Engineer: What surface does this nanobody cover?

Analyst: An arginine-rich patch of loops and helices on a glutaredoxin domain-containing protein from an Actinomycetota bacterium. Every structure and outcome here is computed, not measured.

Engineer: The target is MSDVTVYSTRLCPYCFQARRLLRRHGVEWEEHRLSRRSRERLAELSQGGRTFPQVLIDGRSVGGFAELRGLDRDGTLRQMLGRA

The starting binder, our first parent, is QVQLVESGGGSVQAGGSLRLSCVASGDTDSINEVGWFRQAPGKEREGVAALDVSDGNTYYADSVKGRFTVSLDNAKNTVYLQMNSLKPEDTALYYCAAATGDDEEIPDNDEGIYWGQGTQVTVSA

Co-folded model of the target and the binder:
Amino acid sequence: MSDVTVYSTRLCPYCFQARRLLRRHGVEWEEHRLSRRSRERLAELSQGGRTFPQVLIDGRSVGGFAELRGLDRDGTLRQMLGRA
Amino acid sequence: QVQLVESGGGSVQAGGSLRLSCVASGDTDSINEVGWFRQAPGKEREGVAALDVSDGNTYYADSVKGRFTVSLDNAKNTVYLQMNSLKPEDTALYYCAAATGDDEEIPDNDEGIYWGQGTQVTVSA
């Protein structure tokens, strides 16, 4: 099973959309909430991400919601989730 | 504890404008983030806009960028959502939300998040 991690923050507009997208694929994920002020910690944990949310699959950052949505639309996300 | 009361909803023609207001009361000094969410019938709730109280930075869903503006009047403990160029797709129940607590120790659950009861926005073609 793929190891999916989401770094999110509170009242995050894109975080709701990211969760909804992951749910449509039937995946479970581990979610960690950070302060919006923890930008350096976010960058360390997400391999350079500076906005919320940040999504990692099997330890590799796929970026934020725009990146996740792009991977979903072109079919790449389904392939990545199947590699677990 | 924080209480949130929304107002300013209503019916408007496409292309029109509305301003939503959300008055916060109670332990308002502990609020560190505010935001607006919406839910259309038969759909999941989605985030619209958020504002970080400490630095004033704002964040928007792509569907509303350039049309909606979130702002805060600290003196009145009131959060605003200015909605311009409204579209029928914006029709939804709009909720104000506030988050409290320490920025460095954010819970993994919804503790410290408070919601209003919502105000209806209806945009006709």
């Amino acid at each position: 099973m793929s190891d999916v991690t989401v770094y999110s923050t509170r009242l995050c507009p894109y975080c709701f959309q990211a969760r909804r997208l992951l749910r449509r694929h039937g995946v479970e994920w581990e979610e960690h909430r950070l302060s919006r002020r923890s930008r350096e910690r976010l960058a360390e944990l997400s391999q350079g991400g500076r906005t919320f949310p940040q999504v990692l699959i099997d330890g590799r950052s796929v970026g934020g919601f725009a990146e996740l949505r792009g991977l979903d639309r072109d079919g790449t996300l389904r392939q990545m989730l199947g590699r677990a | 504890q924080v209480q949130l009361v929304e107002s300013g909803g209503g019916s408007v023609q496409a292309g029109g404008s509305l301003r939503l207001s959300c008055v916060a009361s109670g332990d308002t000094d502990s609020i560190n983030e505010v935001g607006w969410f919406r839910q259309a019938p038969g759909k999941e709730r989605e985030g619209v806009a958020a504002l970080d109280v400490s630095d004033g930075n704002t964040y928007y869903a792509d569907s509303v960028k350039g049309r909606f503006t979130v702002s805060l009047d600290n003196a009145k403990n009131t959060v605003y959502l200015q909605m311009n160029s409204l579209k029928p797709e914006d029709t939804a129940l709009y909720y104000c939300a506030a988050a409290t607590g320490d920025d460095e120790e954010i819970p993994d659950n919804d503790e410290g998040i408070y919601w209003g009861q919502g105000t209806q926005v209806t945009v006709s073609a």

Numbering runs sequentially along each chain. Take glutamine in place of Ala97, valine in place of Ala98 and leucine in place of Glu104, all in the binder's CDR3. Is that worse than the parent?

Analyst: Yes, predicted binding is worse. Neither design docks reliably, so contacts cannot say why.

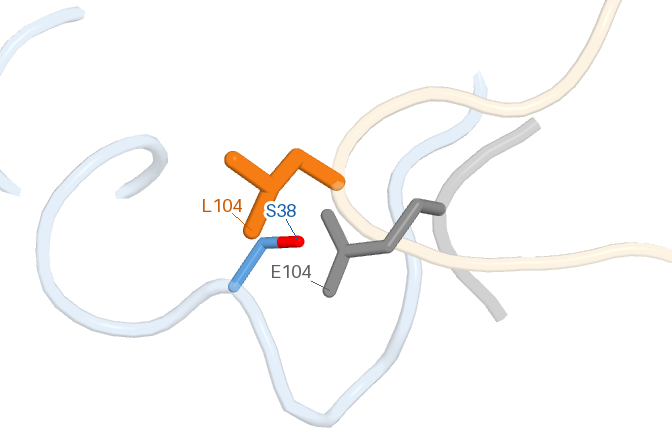
Leucine in place of Glu104 near Ser38, with the old side chain gray, the new orange and the target blue. Only one of the repeated predictions is pictured each time, with dashes for its possible hydrogen bonds; the description keeps to bonds found in a majority of the models.

Engineer: Which way does binding move with tyrosine in place of Ser54, in CDR2?

Analyst: It stays flat in the prediction, and the binder's placement remains uncertain.

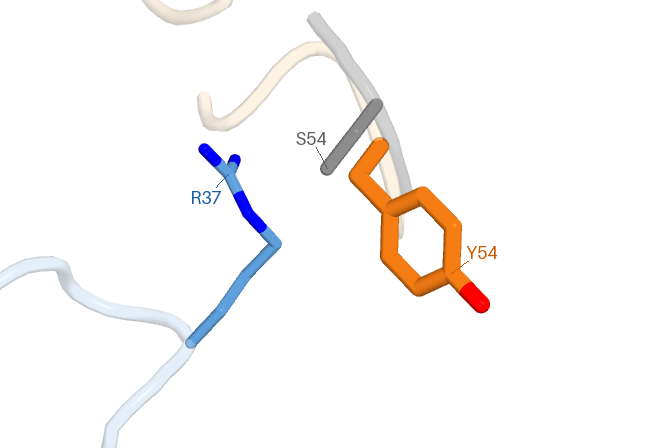
Tyrosine in place of Ser54, with target Arg37.

Engineer: With serine in place of CDR2's Tyr59 and tyrosine in place of Ala97, does it bind less well?

Analyst: Yes, the model says so, again without a dependable complex to explain it.

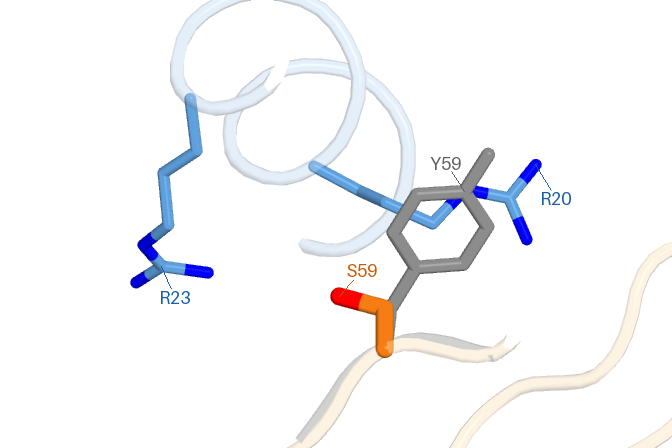
Serine in place of Tyr59 near target Arg20 and Arg23, the old binder overlaid on the new pose.

Engineer: Verdict on glutamine in place of CDR1's Asn32, with serine in place of Ala98?

Analyst: Predicted neutral. They only graze target Arg10 and Leu11, respectively. The starting design remains the parent.

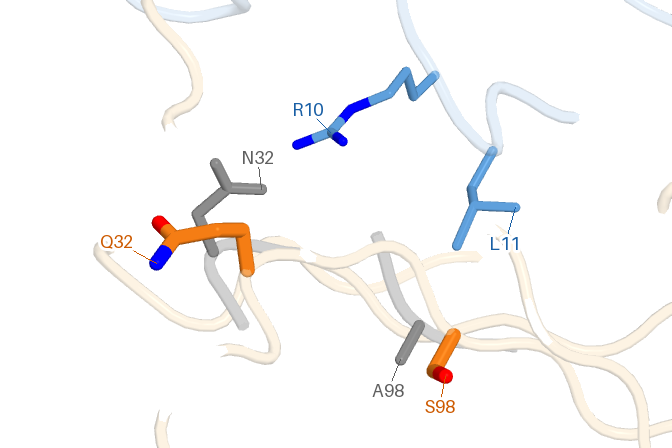
Glutamine at 32 and serine at 98, with target Arg10 and Leu11.

Engineer: Suppose CDR2 had serine in place of Ala50 and threonine in place of Ser54?

Analyst: Predicted binding improves, and a defined pose emerges. Ser50 rests against target Leu11 and hydrogen-bonds to its backbone, while Thr54 hydrogen-bonds to target Arg37. These small hydroxyl side chains may anchor the loop, though their effects cannot be separated. This becomes the parent.

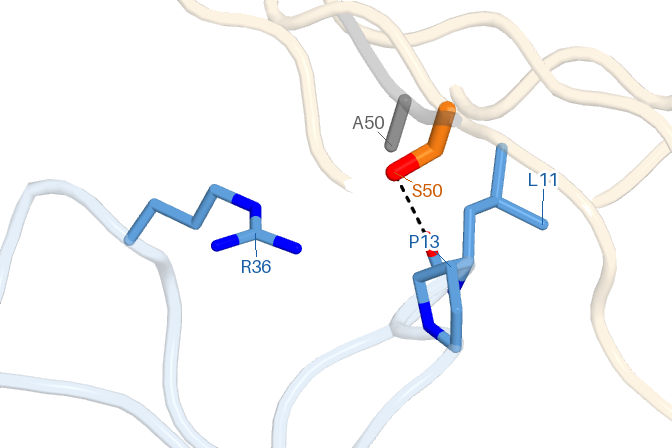
Serine in place of Ala50, with target Leu11, Pro13 and Arg36.

Engineer: Is arginine in place of CDR1's Gly35, with aspartate in place of CDR3's Asn109, worse?

Analyst: Yes, far worse by prediction. The old residues brush target Leu11 and Arg33, respectively; the variant has no reliable pose. Arginine may not fit where glycine sits, but either mutation could be responsible.

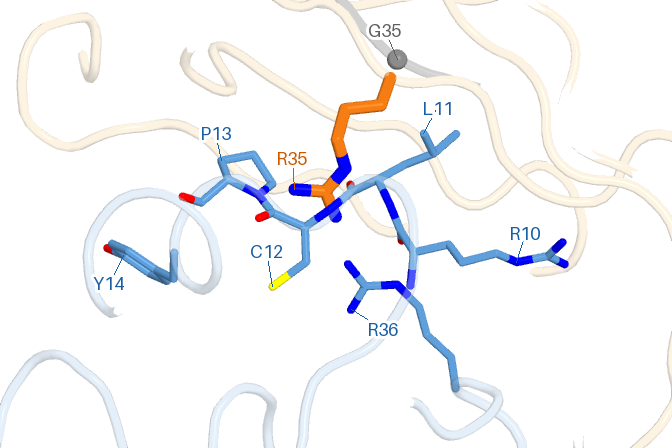
Arginine in place of Gly35, overlaid on the earlier pose near target Leu11 and Pro13.

Engineer: Where does binding go with tyrosine in place of Asn32, lysine in place of Ser50 and glutamine in place of Asp52?

Analyst: Sharply downward in the model, and docking becomes uncertain. The parent's Asp52 forms a salt bridge with target Arg37, which neutral glutamine cannot, and lysine puts bulk and positive charge where Ser50 meets target Leu11. Both are plausible costs, neither isolated.

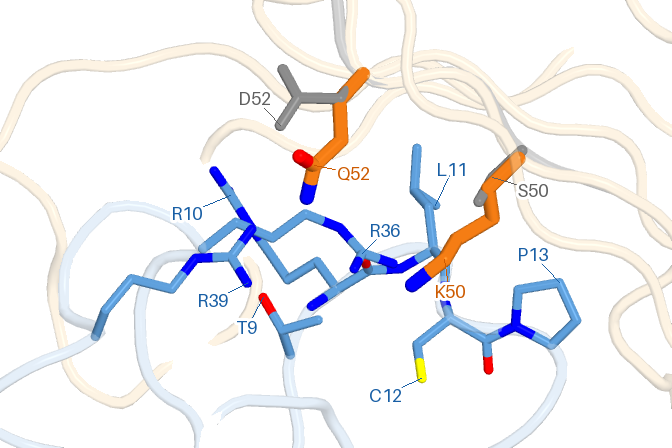
Lysine at 50 and glutamine at 52, overlaid on the earlier pose near target Leu11 and Arg36.

Engineer: Does lysine in place of Glu33, in CDR1, bind less well?

Analyst: Yes, it is predicted to. Glu33 lies against target Leu11 and pairs with target Arg36. Reversing the charge presumably turns attraction into repulsion, and no trustworthy pose remains.

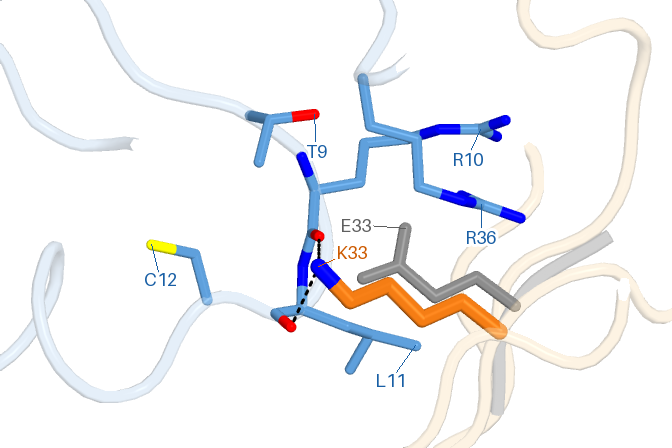
Lysine in place of Glu33, with target Leu11 and Arg36.

Engineer: Verdict on lysine in place of Asn32, next door?

Analyst: Beneficial, as computed. Like asparagine, it only skims target Arg10, but the binder's Glu33 now packs against that arginine. The benefit may be indirect, and positive charge is apparently acceptable here. Lys32 carries forward.

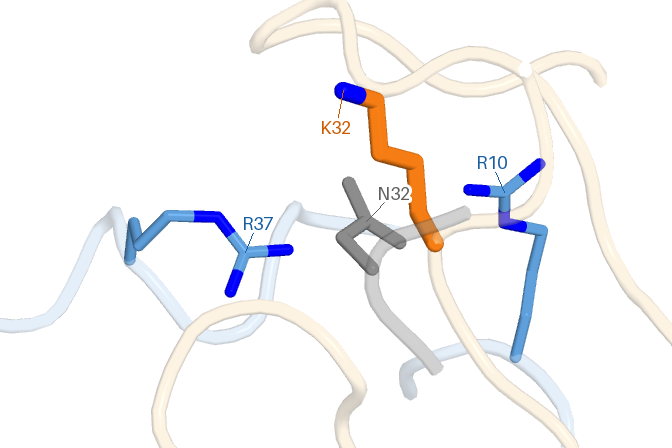
Lysine in place of Asn32, with target Arg10 and Arg37.

Engineer: Suppose CDR3 had aspartate in place of Ala99, serine in place of Gly101 and alanine in place of Glu111?

Analyst: The model expects better binding. Asp99 keeps alanine's packing on target Arg10 and Leu11 and adds a salt bridge to Arg10. Ser101 hydrogen-bonds to that arginine, as glycine's backbone does in the parent, and Ala111 reaches it through its backbone, whereas glutamate has no steady contact.

The binder's Asp55 also gains a salt bridge to target Arg39, while Thr54 and Thr100 lose hydrogen bonds. Surrounding Arg10 with polar partners plausibly helps, but the credit belongs to the trio, and all three stay.

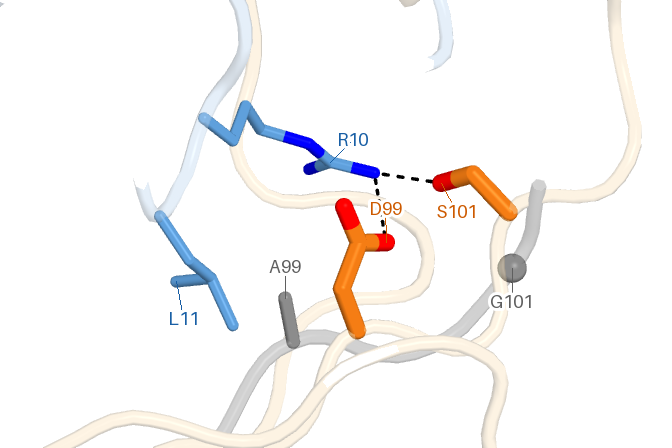
Aspartate at 99 and serine at 101, with target Arg10 and Leu11.

Engineer: Is serine in place of Pro107, also in CDR3, worse?

Analyst: No, it is predicted to be better. Proline grazes target Arg33 and serine has no lasting contact, yet the binder regroups around target Arg37: Lys32 packs against it, Ser101 leaves Arg10 to bond to it through the backbone, and Asp102 forms a salt bridge. Removing proline's rigid ring may free the loop. This is the new parent.

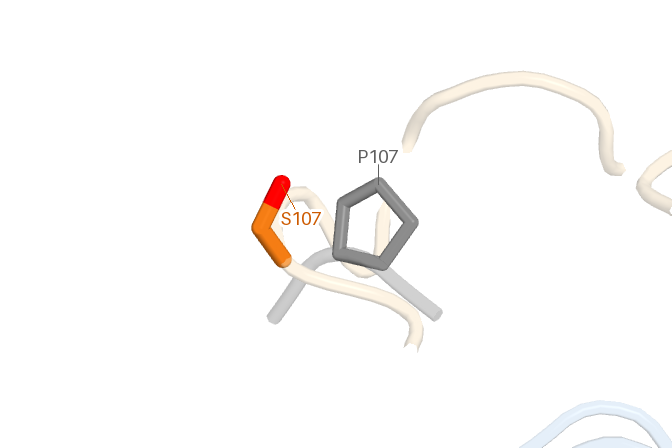
Serine in place of Pro107, with no target residue close enough to draw.

Engineer: Which way does threonine in place of CDR2's Val53 move binding?

Analyst: Nowhere much, by prediction. Neither of these similarly shaped residues steadily touches the target. Valine stays.

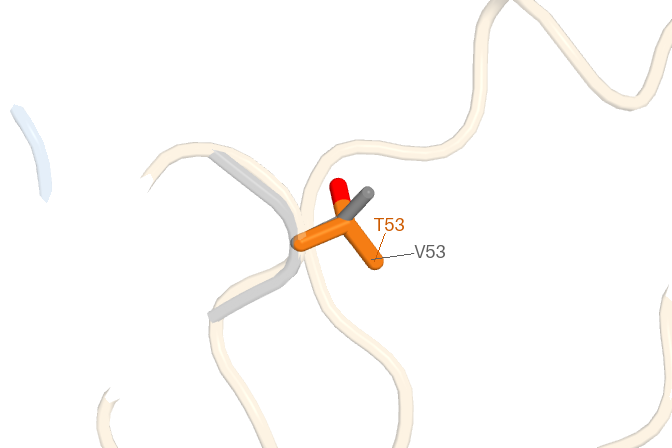
Threonine in place of Val53, with no target residue close enough to draw.

Engineer: With aspartate in place of both Glu104 and Ile106, does it bind less well?

Analyst: Yes, far less well in the model, with no settled pose. In the parent, Glu104 and Ile106 form backbone hydrogen bonds with target Ser35 and Arg33, respectively. Glu104 also packs against target Arg41, and Ile106 against Arg10, Arg33 and Leu34. Short aspartates probably cannot replace that packing, however suitable their charge.

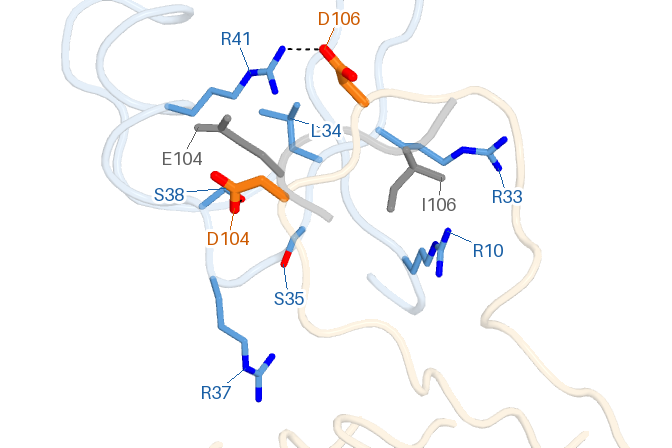
Aspartates at 104 and 106, with target Arg10, Arg33, Ser35 and Arg41.

Engineer: Verdict on isoleucine in place of Tyr59?

Analyst: Strongly detrimental to predicted binding. Isoleucine keeps tyrosine's contacts with target Pro13 and Arg36 and adds Tyr14, but the binder's Asp52 loses its salt bridge to Arg37 and Ser50 comes off Leu11. The flat ring may hold CDR2 in position.

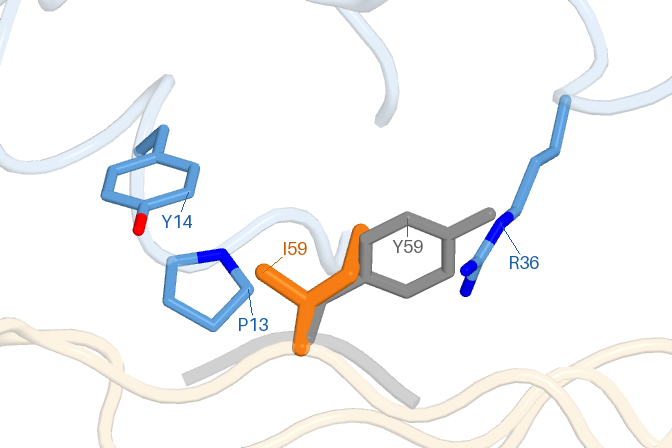
Isoleucine in place of Tyr59, with target Pro13, Tyr14 and Arg36.

Engineer: Suppose CDR3 had glutamine in place of Ile113?

Analyst: Predicted binding falls steeply. Isoleucine packs against target Arg10, while glutamine merely brushes Arg10 and Leu11, and the binder's framework Asp62 loses its hydrogen bonds to target Gln17. Arginine's hydrocarbon stem may favor a nonpolar neighbor.

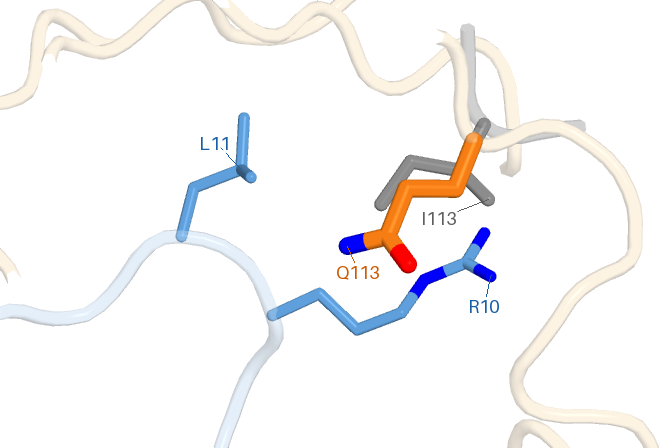
Glutamine in place of Ile113, with target Arg10 and Leu11.

Engineer: Is histidine in place of Ile106, with glutamate in place of Asp108, worse?

Analyst: Yes, much worse, as modelled. Histidine keeps the backbone bond to target Arg33 but none of isoleucine's packing, and position 108 just trades a faint touch on target Arg10 for one on Arg33. The lost packing is the likelier cause, though the mutations come together.

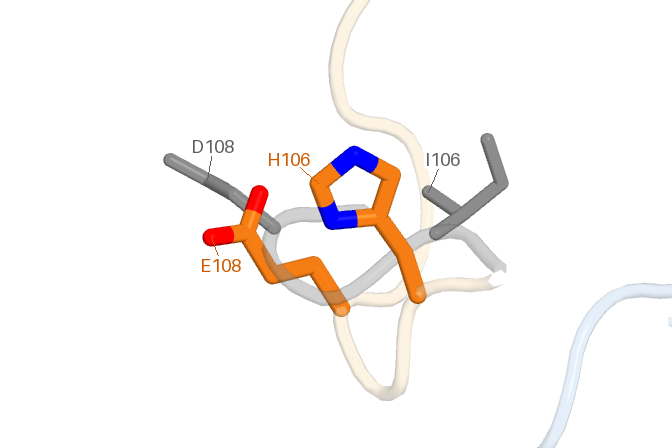
Histidine at 106 and glutamate at 108, the old binder overlaid on the new pose, with no target residue close enough to draw.

Engineer: Where does binding go with tryptophan in place of Glu104 and leucine in place of Gly112?

Analyst: Far downward in the prediction, with no dependable pose. Glu104 nestles against target Ser35, Ser38 and Arg41, and Gly112 skims Arg10. Added bulk at either position could dislodge CDR3.

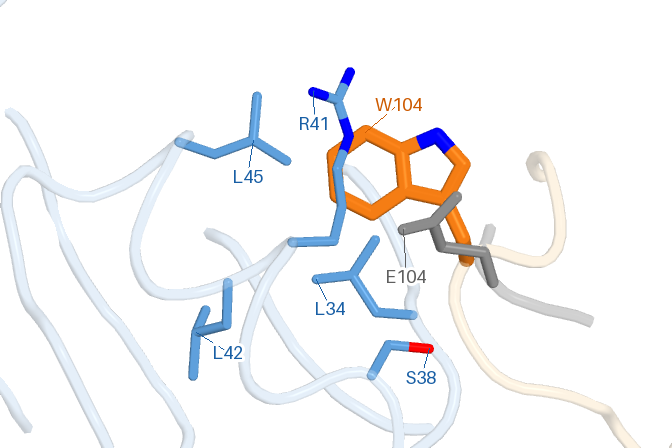
Tryptophan in place of Glu104, overlaid on the earlier pose near target Leu34, Ser38 and Arg41.

Engineer: Does glutamine in place of Tyr59 bind less well?

Analyst: Yes, predicted binding is far weaker. Glutamine keeps target Pro13 and hydrogen-bonds to Tyr14's backbone but gives up Arg36. The binder's Asp52 switches from Arg37 to Arg36, and Lys32 and Thr54 also leave Arg37. As with isoleucine, new local contacts apparently cannot make up for the ring.

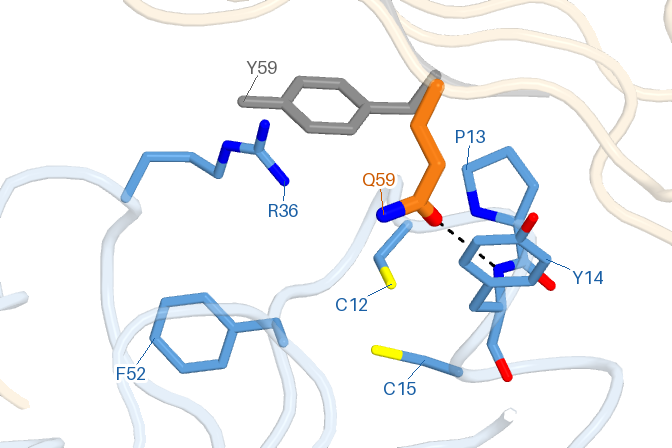
Glutamine in place of Tyr59, with target Pro13, Tyr14 and Arg36.

Engineer: Which design comes out best overall?

Analyst: The one from the Ser107 round, with a confident interface and far better predicted binding than the start. It carries Lys32, Ser50, Thr54, Asp99, Ser101, Ser107 and Ala111: QVQLVESGGGSVQAGGSLRLSCVASGDTDSIKEVGWFRQAPGKEREGVASLDVTDGNTYYADSVKGRFTVSLDNAKNTVYLQMNSLKPEDTALYYCAADTSDDEEISDNDAGIYWGQGTQVTVSA

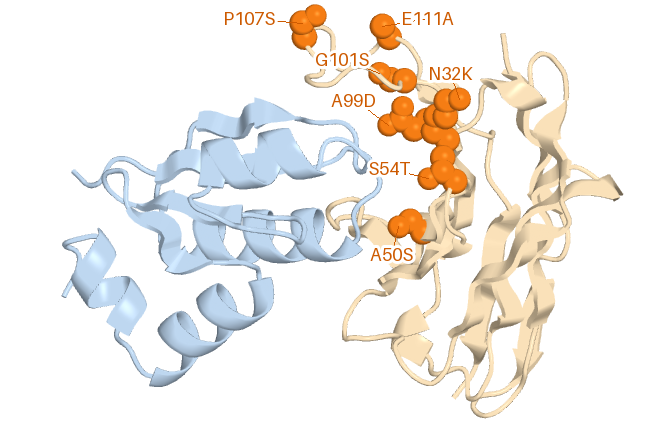
The final complex, target pale blue and binder pale orange, with changed side chains as orange spheres.

Engineer: So what does this target want from a binder?

Analyst: The predictions favor acids placed to meet its arginines: Glu33 for Arg36, Asp52 and Asp102 for Arg37, Asp55 for Arg39 and Asp99 for Arg10. Framework Glu44, Glu46 and Asp62 add salt bridges to Arg23, Arg20 and Arg69.

They also favor close packing: an aromatic ring at binder position 59 against target Pro13 and Arg36, isoleucines at 106 and 113 against Arg10, and small Ser50 beside Leu11. CDR3 does best keeping Glu104 and its backbone bonds along the target, with serine at 107.

They disfavor charge reversal at binder position 33 and replacing Tyr59 or Ile113. Less certainly, since those mutations come in groups, they argue against bulk at 35, 50, 104 or 112 and polar residues at 106.